User: Which surface of the target does this nanobody cover? The target is a Burkholderiales lipoprotein with a Yx(FWY)xxD motif, possibly just one domain of it.

Target sequence: MKQSTFAAAFALSFFAAVAAQAQPVMRDGVLADAAGRTLYTFDKDAPGKSNCTGGCLAAWPAYIAKADAAATGEFGLIADTRQWTMNGKPLYYYGGDAKPGDRSGDGQGGVWHAVTSRPVANARPTAKPGGPNPDY

Starting binder: QVQLVESGGGLVQAGGSLRLSCAASGSIGDLNVMGWYRQAPGKQRELVAAISNDGFILYADSVKGRFTISRDNAKNTVYLQMNSLKPGDTAVYYCNLQFFENGEMYDYWGQGTQVTVSS

Folding the sequences together gives this model.
Amino acid sequence: MKQSTFAAAFALSFFAAVAAQAQPVMRDGVLADAAGRTLYTFDKDAPGKSNCTGGCLAAWPAYIAKADAAATGEFGLIADTRQWTMNGKPLYYYGGDAKPGDRSGDGQGGVWHAVTSRPVANARPTAKPGGPNPDY
Amino acid sequence: QVQLVESGGGLVQAGGSLRLSCAASGSIGDLNVMGWYRQAPGKQRELVAAISNDGFILYADSVKGRFTISRDNAKNTVYLQMNSLKPGDTAVYYCNLQFFENGEMYDYWGQGTQVTVSS
Repeated sequence: MKQSTFAAAFALSFFAAVAAQAQPVMRDGVLADAAGRTLYTFDKDAPGKSNCTGGCLAAWPAYIAKADAAATGEFGLIADTRQWTMNGKPLYYYGGDAKPGDRSGDGQGGVWHAVTSRPVANARPTAKPGGPNPDY
Repeated sequence: QVQLVESGGGLVQAGGSLRLSCAASGSIGDLNVMGWYRQAPGKQRELVAAISNDGFILYADSVKGRFTISRDNAKNTVYLQMNSLKPGDTAVYYCNLQFFENGEMYDYWGQGTQVTVSS
């Protein structure tokens, strides 16, 4: 009896571990890196453009993709820096978070936000509000 | 209003050391970053080093291992110890303070202090 399927399963395990390190994941209701460190967006950024530069990055380090990472689904990369984006919004750490799962950067200055996994349950079926578009 | 006062610049021979300091006066945000930028003649201003109030540090590659940034939060003062100085370190050094408050980003600059490294 051949055990070639064990080798394939072993390779898939290595692929899954590399993929988990390549992109952000949802952990405990917030977007995080593979180690569970919380990721943030900055309200003064433009789509695909970081405006937290220079000294700002000391407190809010950019979440930089590894050299072999590629954009996937809602996650993109800023071309020159390789900073991860989610739906075009650049992603950062907060230097004040001491351990995985910390989210002490959320709400800082009114412009820094953890990315939550809030369900779309509040995206209700559109009740017709009297608008001109009757597509329901 | 916030003011930044730099001191410690001057003339030094290559291989020597200088220590810059910058004191912030006024009300600053609880989360803030202080740091140093420099501008040589004909060049763009560039980051040298930055430190957050909770101790997260960033250095430019050109100064790593030679320069050390630190701060005293009780005095709102940032320091830059510059060792093994090279003529290429000659520039005006500017203290910077950045913080976020009420949905806005605030960015303050000192007047600059000259550092001249002679060969």

Expert: It covers a short helix from Gly55 to Ala59, the strand residues Phe42 and Trp112, and nearby loops carrying Lys44, Trp60, Tyr94 and Gln108. The patch is rich in glycine, which leaves backbone accessible. Numbering is sequential along each chain, without an antibody scheme. None of these binders has been made or tested, so all structures and binding effects are predictions.

User: Would S52F bind better or worse than the starting design?

Expert: Far worse, by prediction. The binder's Ser52, in CDR2, only grazes the target's Ala59, and with phenylalanine there no reliable complex emerges. The ring probably lacks room beside the helix. The start remains the working design.

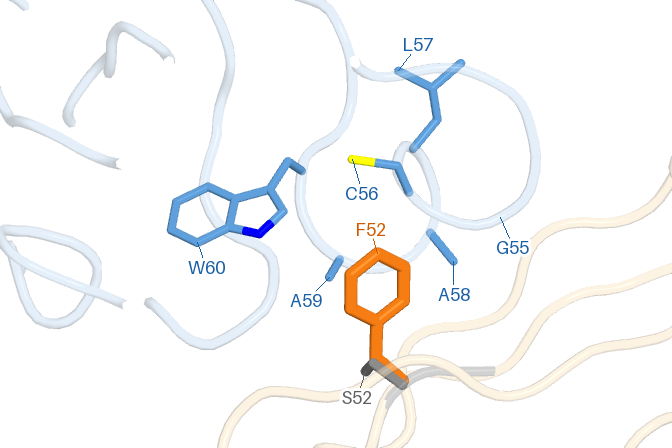
S52F overlaid on the earlier pose near target Ala58, Ala59 and Trp60, with the old side chain gray, the new one orange and target residues blue. Here and below, any dashes link polar atoms that lie close in one sampled model; only those that persist from model to model count as bonds in the text.

User: Is G103K an upgrade?

Expert: More of a sidegrade in the predictions, so it is not kept. In CDR3, the backbone of Gly103 hydrogen-bonds to the target's Lys44 and Gly109. Lysine preserves those bonds and adds contact with target Gly110, while binder Leu31 loses touch with target Trp60. Position 103 seems to work mainly through its backbone.

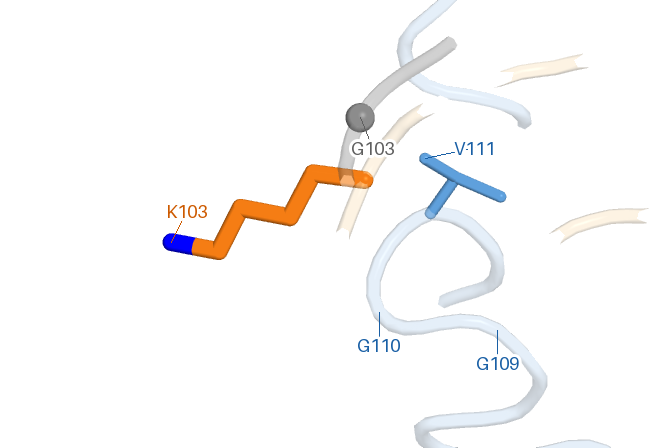
G103K beside target Gly109, Gly110 and Val111.

User: Is E104Y expected to enhance or reduce affinity?

Expert: It is expected to reduce it sharply. The binder's Glu104, in CDR3, forms a salt bridge with the target's Lys44. Tyrosine is bulkier and neutral, and the variant has no dependable pose, which suggests that the charge pair anchors this loop. Glutamate stays.

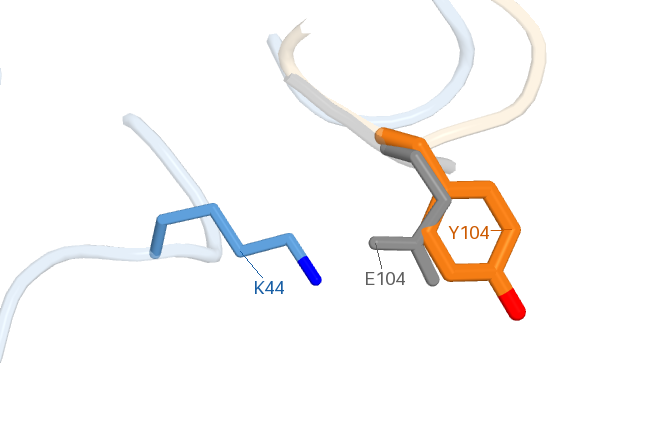
E104Y overlaid on the earlier pose beside target Lys44.

User: Does L31Y+I51V+S52N retain, exceed or fall short of the working design's binding?

Expert: It is predicted to fall far short, and is discarded. Before the edits, Leu31 in CDR1 rests against the target's Trp60 and Gln108, Ile51 in CDR2 makes no lasting contact, and Ser52 brushes target Ala59. Afterwards the binder cannot be placed with confidence. Enlarging position 52 again is a suspect, but the edits cannot be separated.

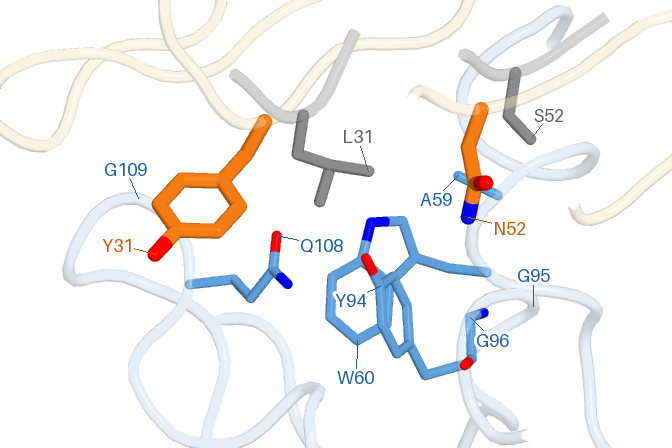
L31Y+S52N near target Ala59, Trp60, Tyr94 and Gln108.

User: What happens to binding with A50S?

Expert: Predicted binding decreases, so alanine stays. Ala50 in CDR2 lies against the target's Gly55. Serine keeps that contact and adds a hydrogen bond to the Gly55 backbone, and the binder's framework Leu47 now touches Gly55 too. The contacts alone don't explain the loss, though burying a hydroxyl may cost more than its bond returns.

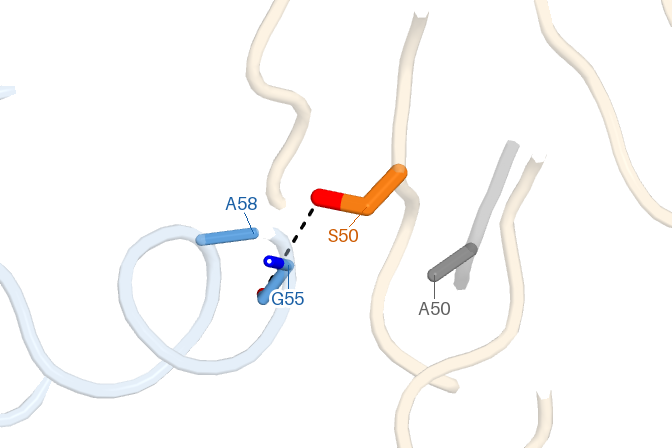
A50S beside target Gly55 and Ala58.

User: Would S52T bind better or worse than the working design?

Expert: Far worse in the model, and it is set aside. Serine's light touch on target Ala59 gives way to no credible pose. Threonine keeps the hydroxyl and adds only a methyl, so binder position 52 appears too tight even for a small branch.

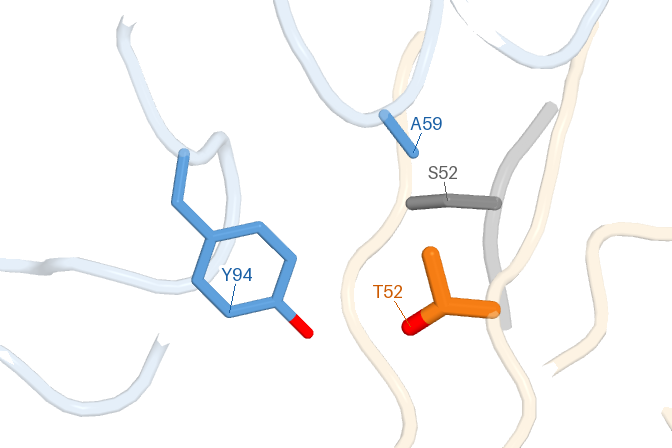
S52T near target Ala59 and Tyr94.

User: Is L31N an upgrade?

Expert: Yes, a predicted upgrade, and it enters the working design. The binder's Leu31 leans on the target's Trp60 and Gln108, whereas Asn31 hydrogen-bonds to Tyr94 and Gln108. An amide can both donate and accept hydrogen bonds, which plausibly suits these polar partners in this version of the binder.

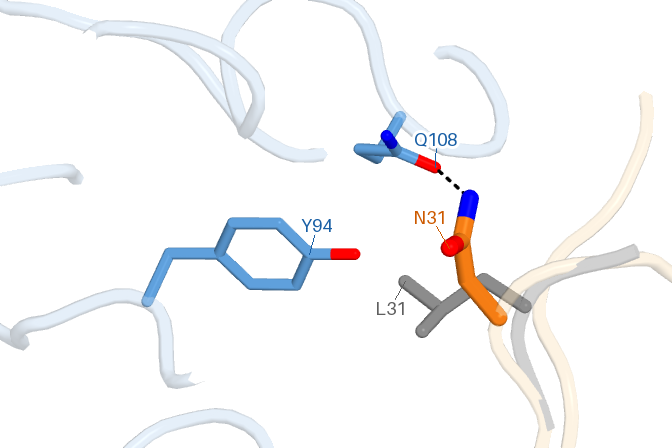
L31N beside target Tyr94 and Gln108.

User: Is F56R+L58I+E101A expected to enhance or reduce affinity?

Expert: It is expected to enhance it, and all three edits carry forward. In CDR2, Phe56 lies over the target's Gly95 and Gly96. Arg56 keeps the Gly95 contact and hydrogen-bonds to the backbone of target Ala58. Binder Ile58 sits against target Leu57 and Ala58 as leucine does, and CDR3 position 101 only skims target Gly109 either way. Arginine makes the most visible difference, but the gain belongs to the set.

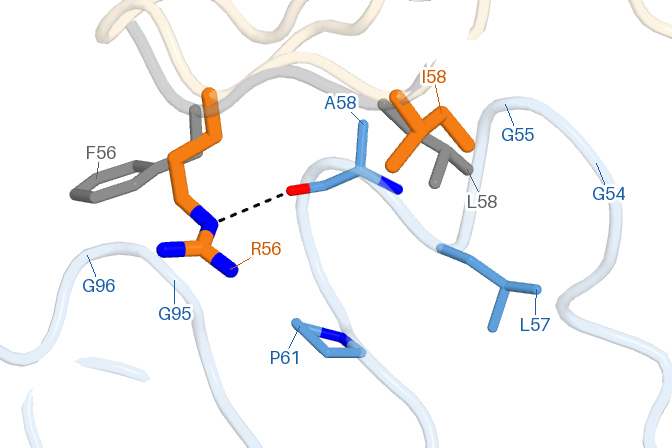
F56R+L58I near target Leu57, Ala58, Gly95 and Gly96.

User: Does G29P+D54L retain, exceed or fall short of the working design's binding?

Expert: It exceeds it in the predictions, so both edits are kept. Position 29 in CDR1 has no stable contact as glycine or proline. In CDR2, Asp54 grazes the target's Gly95 and Gly96, and Leu54 grazes Tyr94 and Gly96. The larger shift is in binder Arg56, which leaves Gly95, adds a hydrogen bond to the backbone of target Leu57 and settles against Ala58 and Pro61. The benefit may be indirect, from proline stiffening its loop or the lost aspartate charge freeing the arginine.

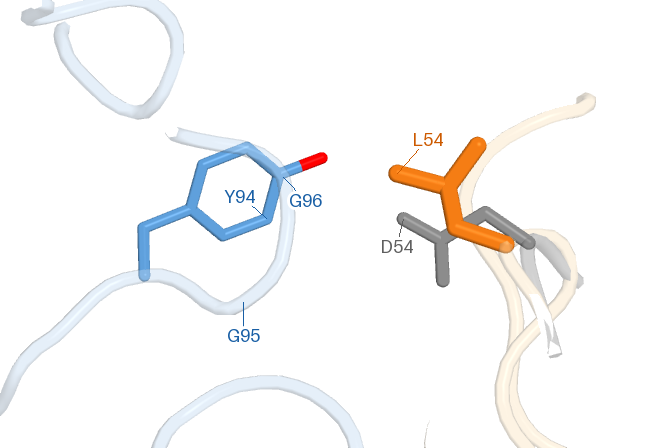
D54L near target Tyr94, Gly95 and Gly96.

User: Suppose R56A comes next. What happens to binding?

Expert: Modelled binding decreases, and arginine stays. Alanine cannot bond to the backbone of target Leu57 and Ala58 or reach Pro61, and keeps only a faint touch on Ala58. Binder Ser52, by now resting against target Ala59, loses that contact too. This single edit suggests that arginine's reach and hydrogen-bond donors help seat CDR2 on the helix.

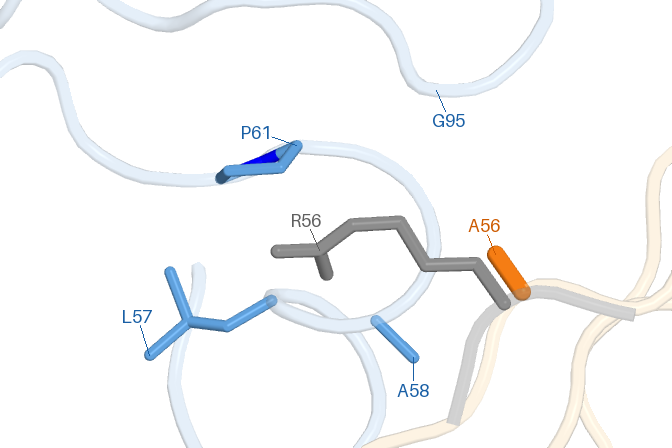
R56A near target Leu57, Ala58 and Pro61.

User: Would S52F+F100M+M105Q bind better or worse than the working design?

Expert: Far worse, as computed, and it is dropped. In CDR3, Phe100 nestles among the target's Phe42, Cys56, Val111 and Trp112, and Met105 also touches Phe42. The variant removes a ring and adds polarity at this hydrophobic patch, and no reliable pose remains. However, S52F alone is enough for that in the first round, so the CDR3 edits cannot be judged.

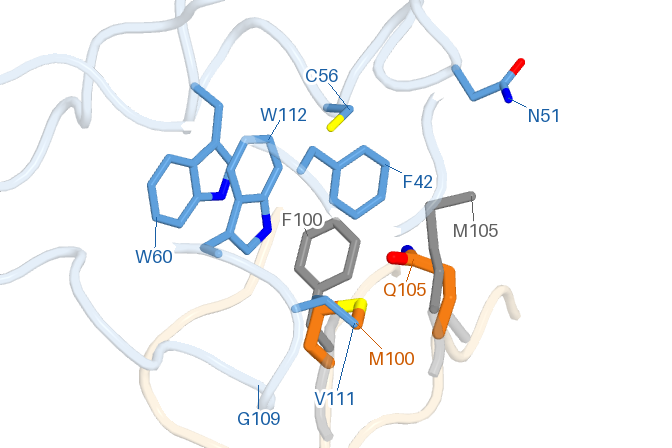
F100M+M105Q overlaid on the earlier pose near target Phe42, Cys56, Val111 and Trp112.

User: Is S52E+R56K an upgrade?

Expert: No, a large predicted downgrade, with no trustworthy pose, and neither edit is kept. Glutamate puts length and charge where binder Ser52 meets target Ala59. Lysine keeps the charge of Arg56 but has fewer donors for the target's helix backbone. Crowding at 52 would fit the earlier rounds, while lysine's share is unknown.

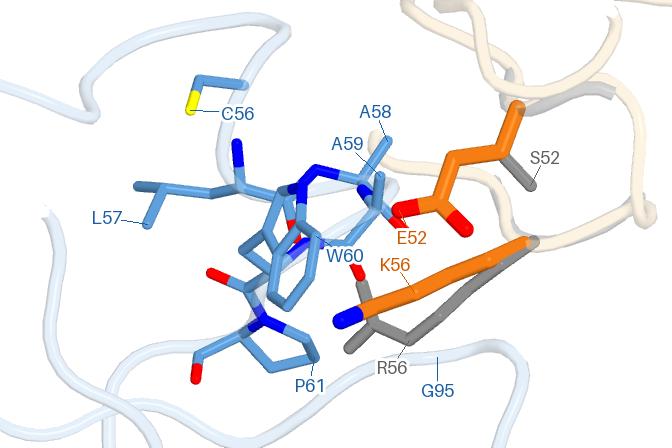
S52E+R56K overlaid on the earlier pose near target Leu57, Ala58, Ala59 and Pro61.

User: Is N31L+N102D+G103K expected to enhance or reduce affinity?

Expert: It is expected to do neither, so the working design stands. Binder Leu31 touches the target's Tyr94 and Gln108 without asparagine's hydrogen bonds. In CDR3, Asp102 loses the backbone bond that Asn102 makes to target Gly109, while Lys103 preserves its own backbone bonds and adds contact with target Gly110. The contacts don't explain the tie. Effects may cancel, or asparagine's advantage at 31 may depend on the rest of the binder.

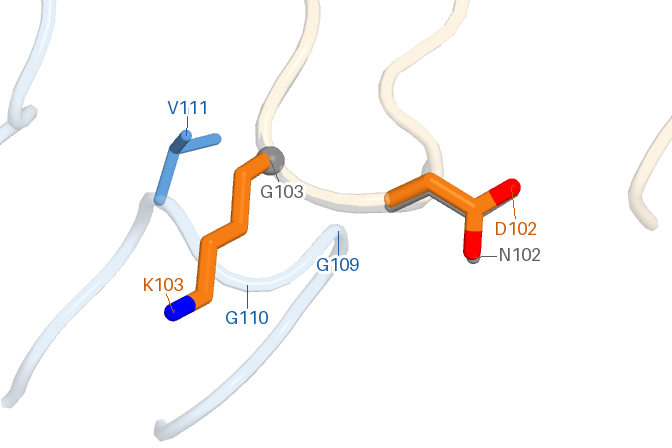
N102D+G103K beside target Gly109, Gly110 and Val111.

User: Does S52P+F100S+E104R retain, exceed or fall short of the working design's binding?

Expert: It falls far short in the model and goes no further. Proline constrains the binder's backbone beside target Ala59, serine removes the ring lying against target Phe42 and Trp112, and arginine puts a positive charge opposite target Lys44. Any of these could explain why no convincing complex is found.

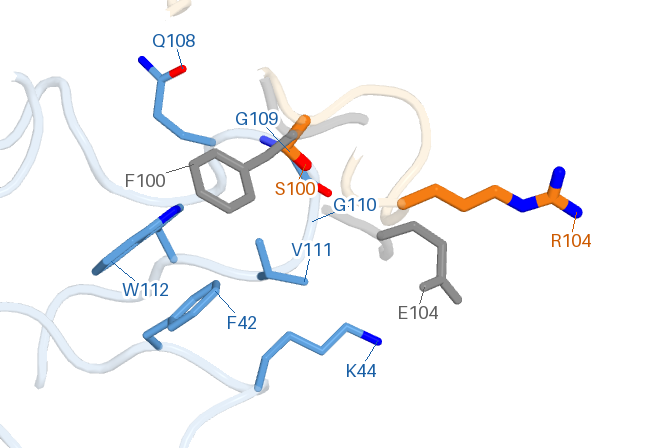
F100S+E104R overlaid on the earlier pose near target Phe42, Lys44, Val111 and Trp112.

User: What happens to binding with I51P+F100L+G103D?

Expert: Predicted binding drops steeply, with no dependable pose, so the edits are left behind. Binder Ile51 only brushes target Ala58, but proline could distort the start of CDR2. Leucine may fill the hydrophobic patch less well than Phe100, and aspartate adds charge where Gly103 bonds to target Lys44 and Gly109. Position 103 tolerates lysine, so losing glycine is not in itself a likely cause.

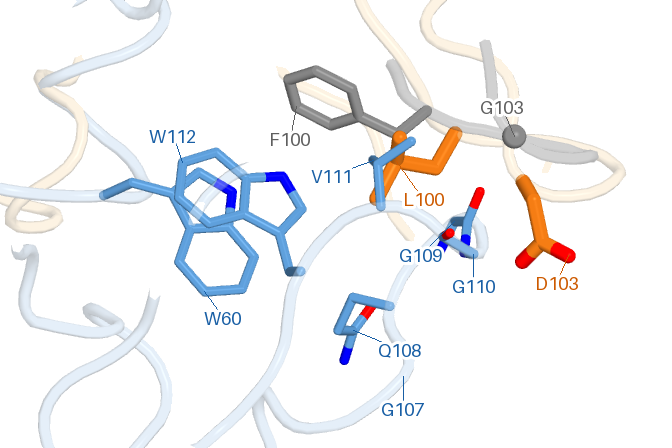
F100L+G103D overlaid on the earlier pose near target Gly109, Val111 and Trp112.

User: Would A50L+R56L+E104Y bind better or worse than the working design?

Expert: Far worse by prediction, with no credible placement, and it is not adopted. Leu50 adds bulk against target Gly55, Leu56 has no side-chain donors for the target's helix, and Tyr104 gives up the salt bridge to target Lys44. E104Y alone upsets the pose in the third round, so little can be concluded about the leucines.

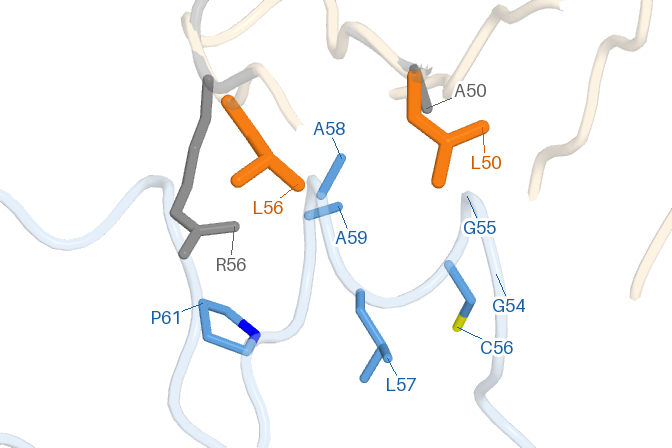
A50L+R56L overlaid on the earlier pose near target Gly55, Leu57, Ala58 and Pro61.

User: Which design comes out best overall?

Expert: The one carrying G29P+L31N+D54L+F56R+L58I+E101A. It is predicted to bind far better than the start, with a confidently modelled interface.

Final binder: QVQLVESGGGLVQAGGSLRLSCAASGSIPDNNVMGWYRQAPGKQRELVAAISNLGRIIYADSVKGRFTISRDNAKNTVYLQMNSLKPGDTAVYYCNLQFFANGEMYDYWGQGTQVTVSS

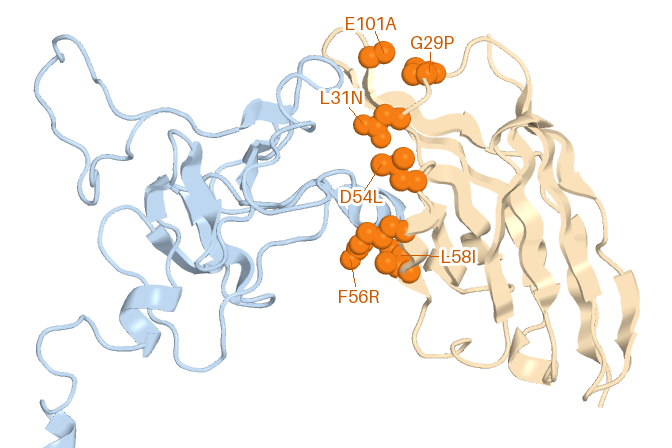
The final complex, with the target pale blue, the binder pale orange and side chains that differ from the start as orange spheres.

User: So what does this target want from a binder?

Expert: Along the target's helix, the predictions favor small binder residues, alanine at 50 and serine at 52, with arginine at 56 reaching the backbone of Leu57 and Ala58. Binder Val33, Tyr37, Leu47 and Ile58 complete that face. They also favor asparagine at 31 for target Tyr94 and Gln108, although leucine ties in one combination.

In CDR3, they favor glutamate at 104 opposite target Lys44, and a backbone at 103 that can bond to Lys44 and Gly109. Binder Phe100 and Met105 cover the hydrophobic patch around target Phe42 and look worth keeping, though neither is ever changed alone. Binder Pro29, Leu54, Ile58 and Ala101 are supported only as parts of sets.

The predictions argue against anything larger than serine at 52, a hydroxyl at 50, trimming 56 to alanine, and trading the acid at 104 for tyrosine.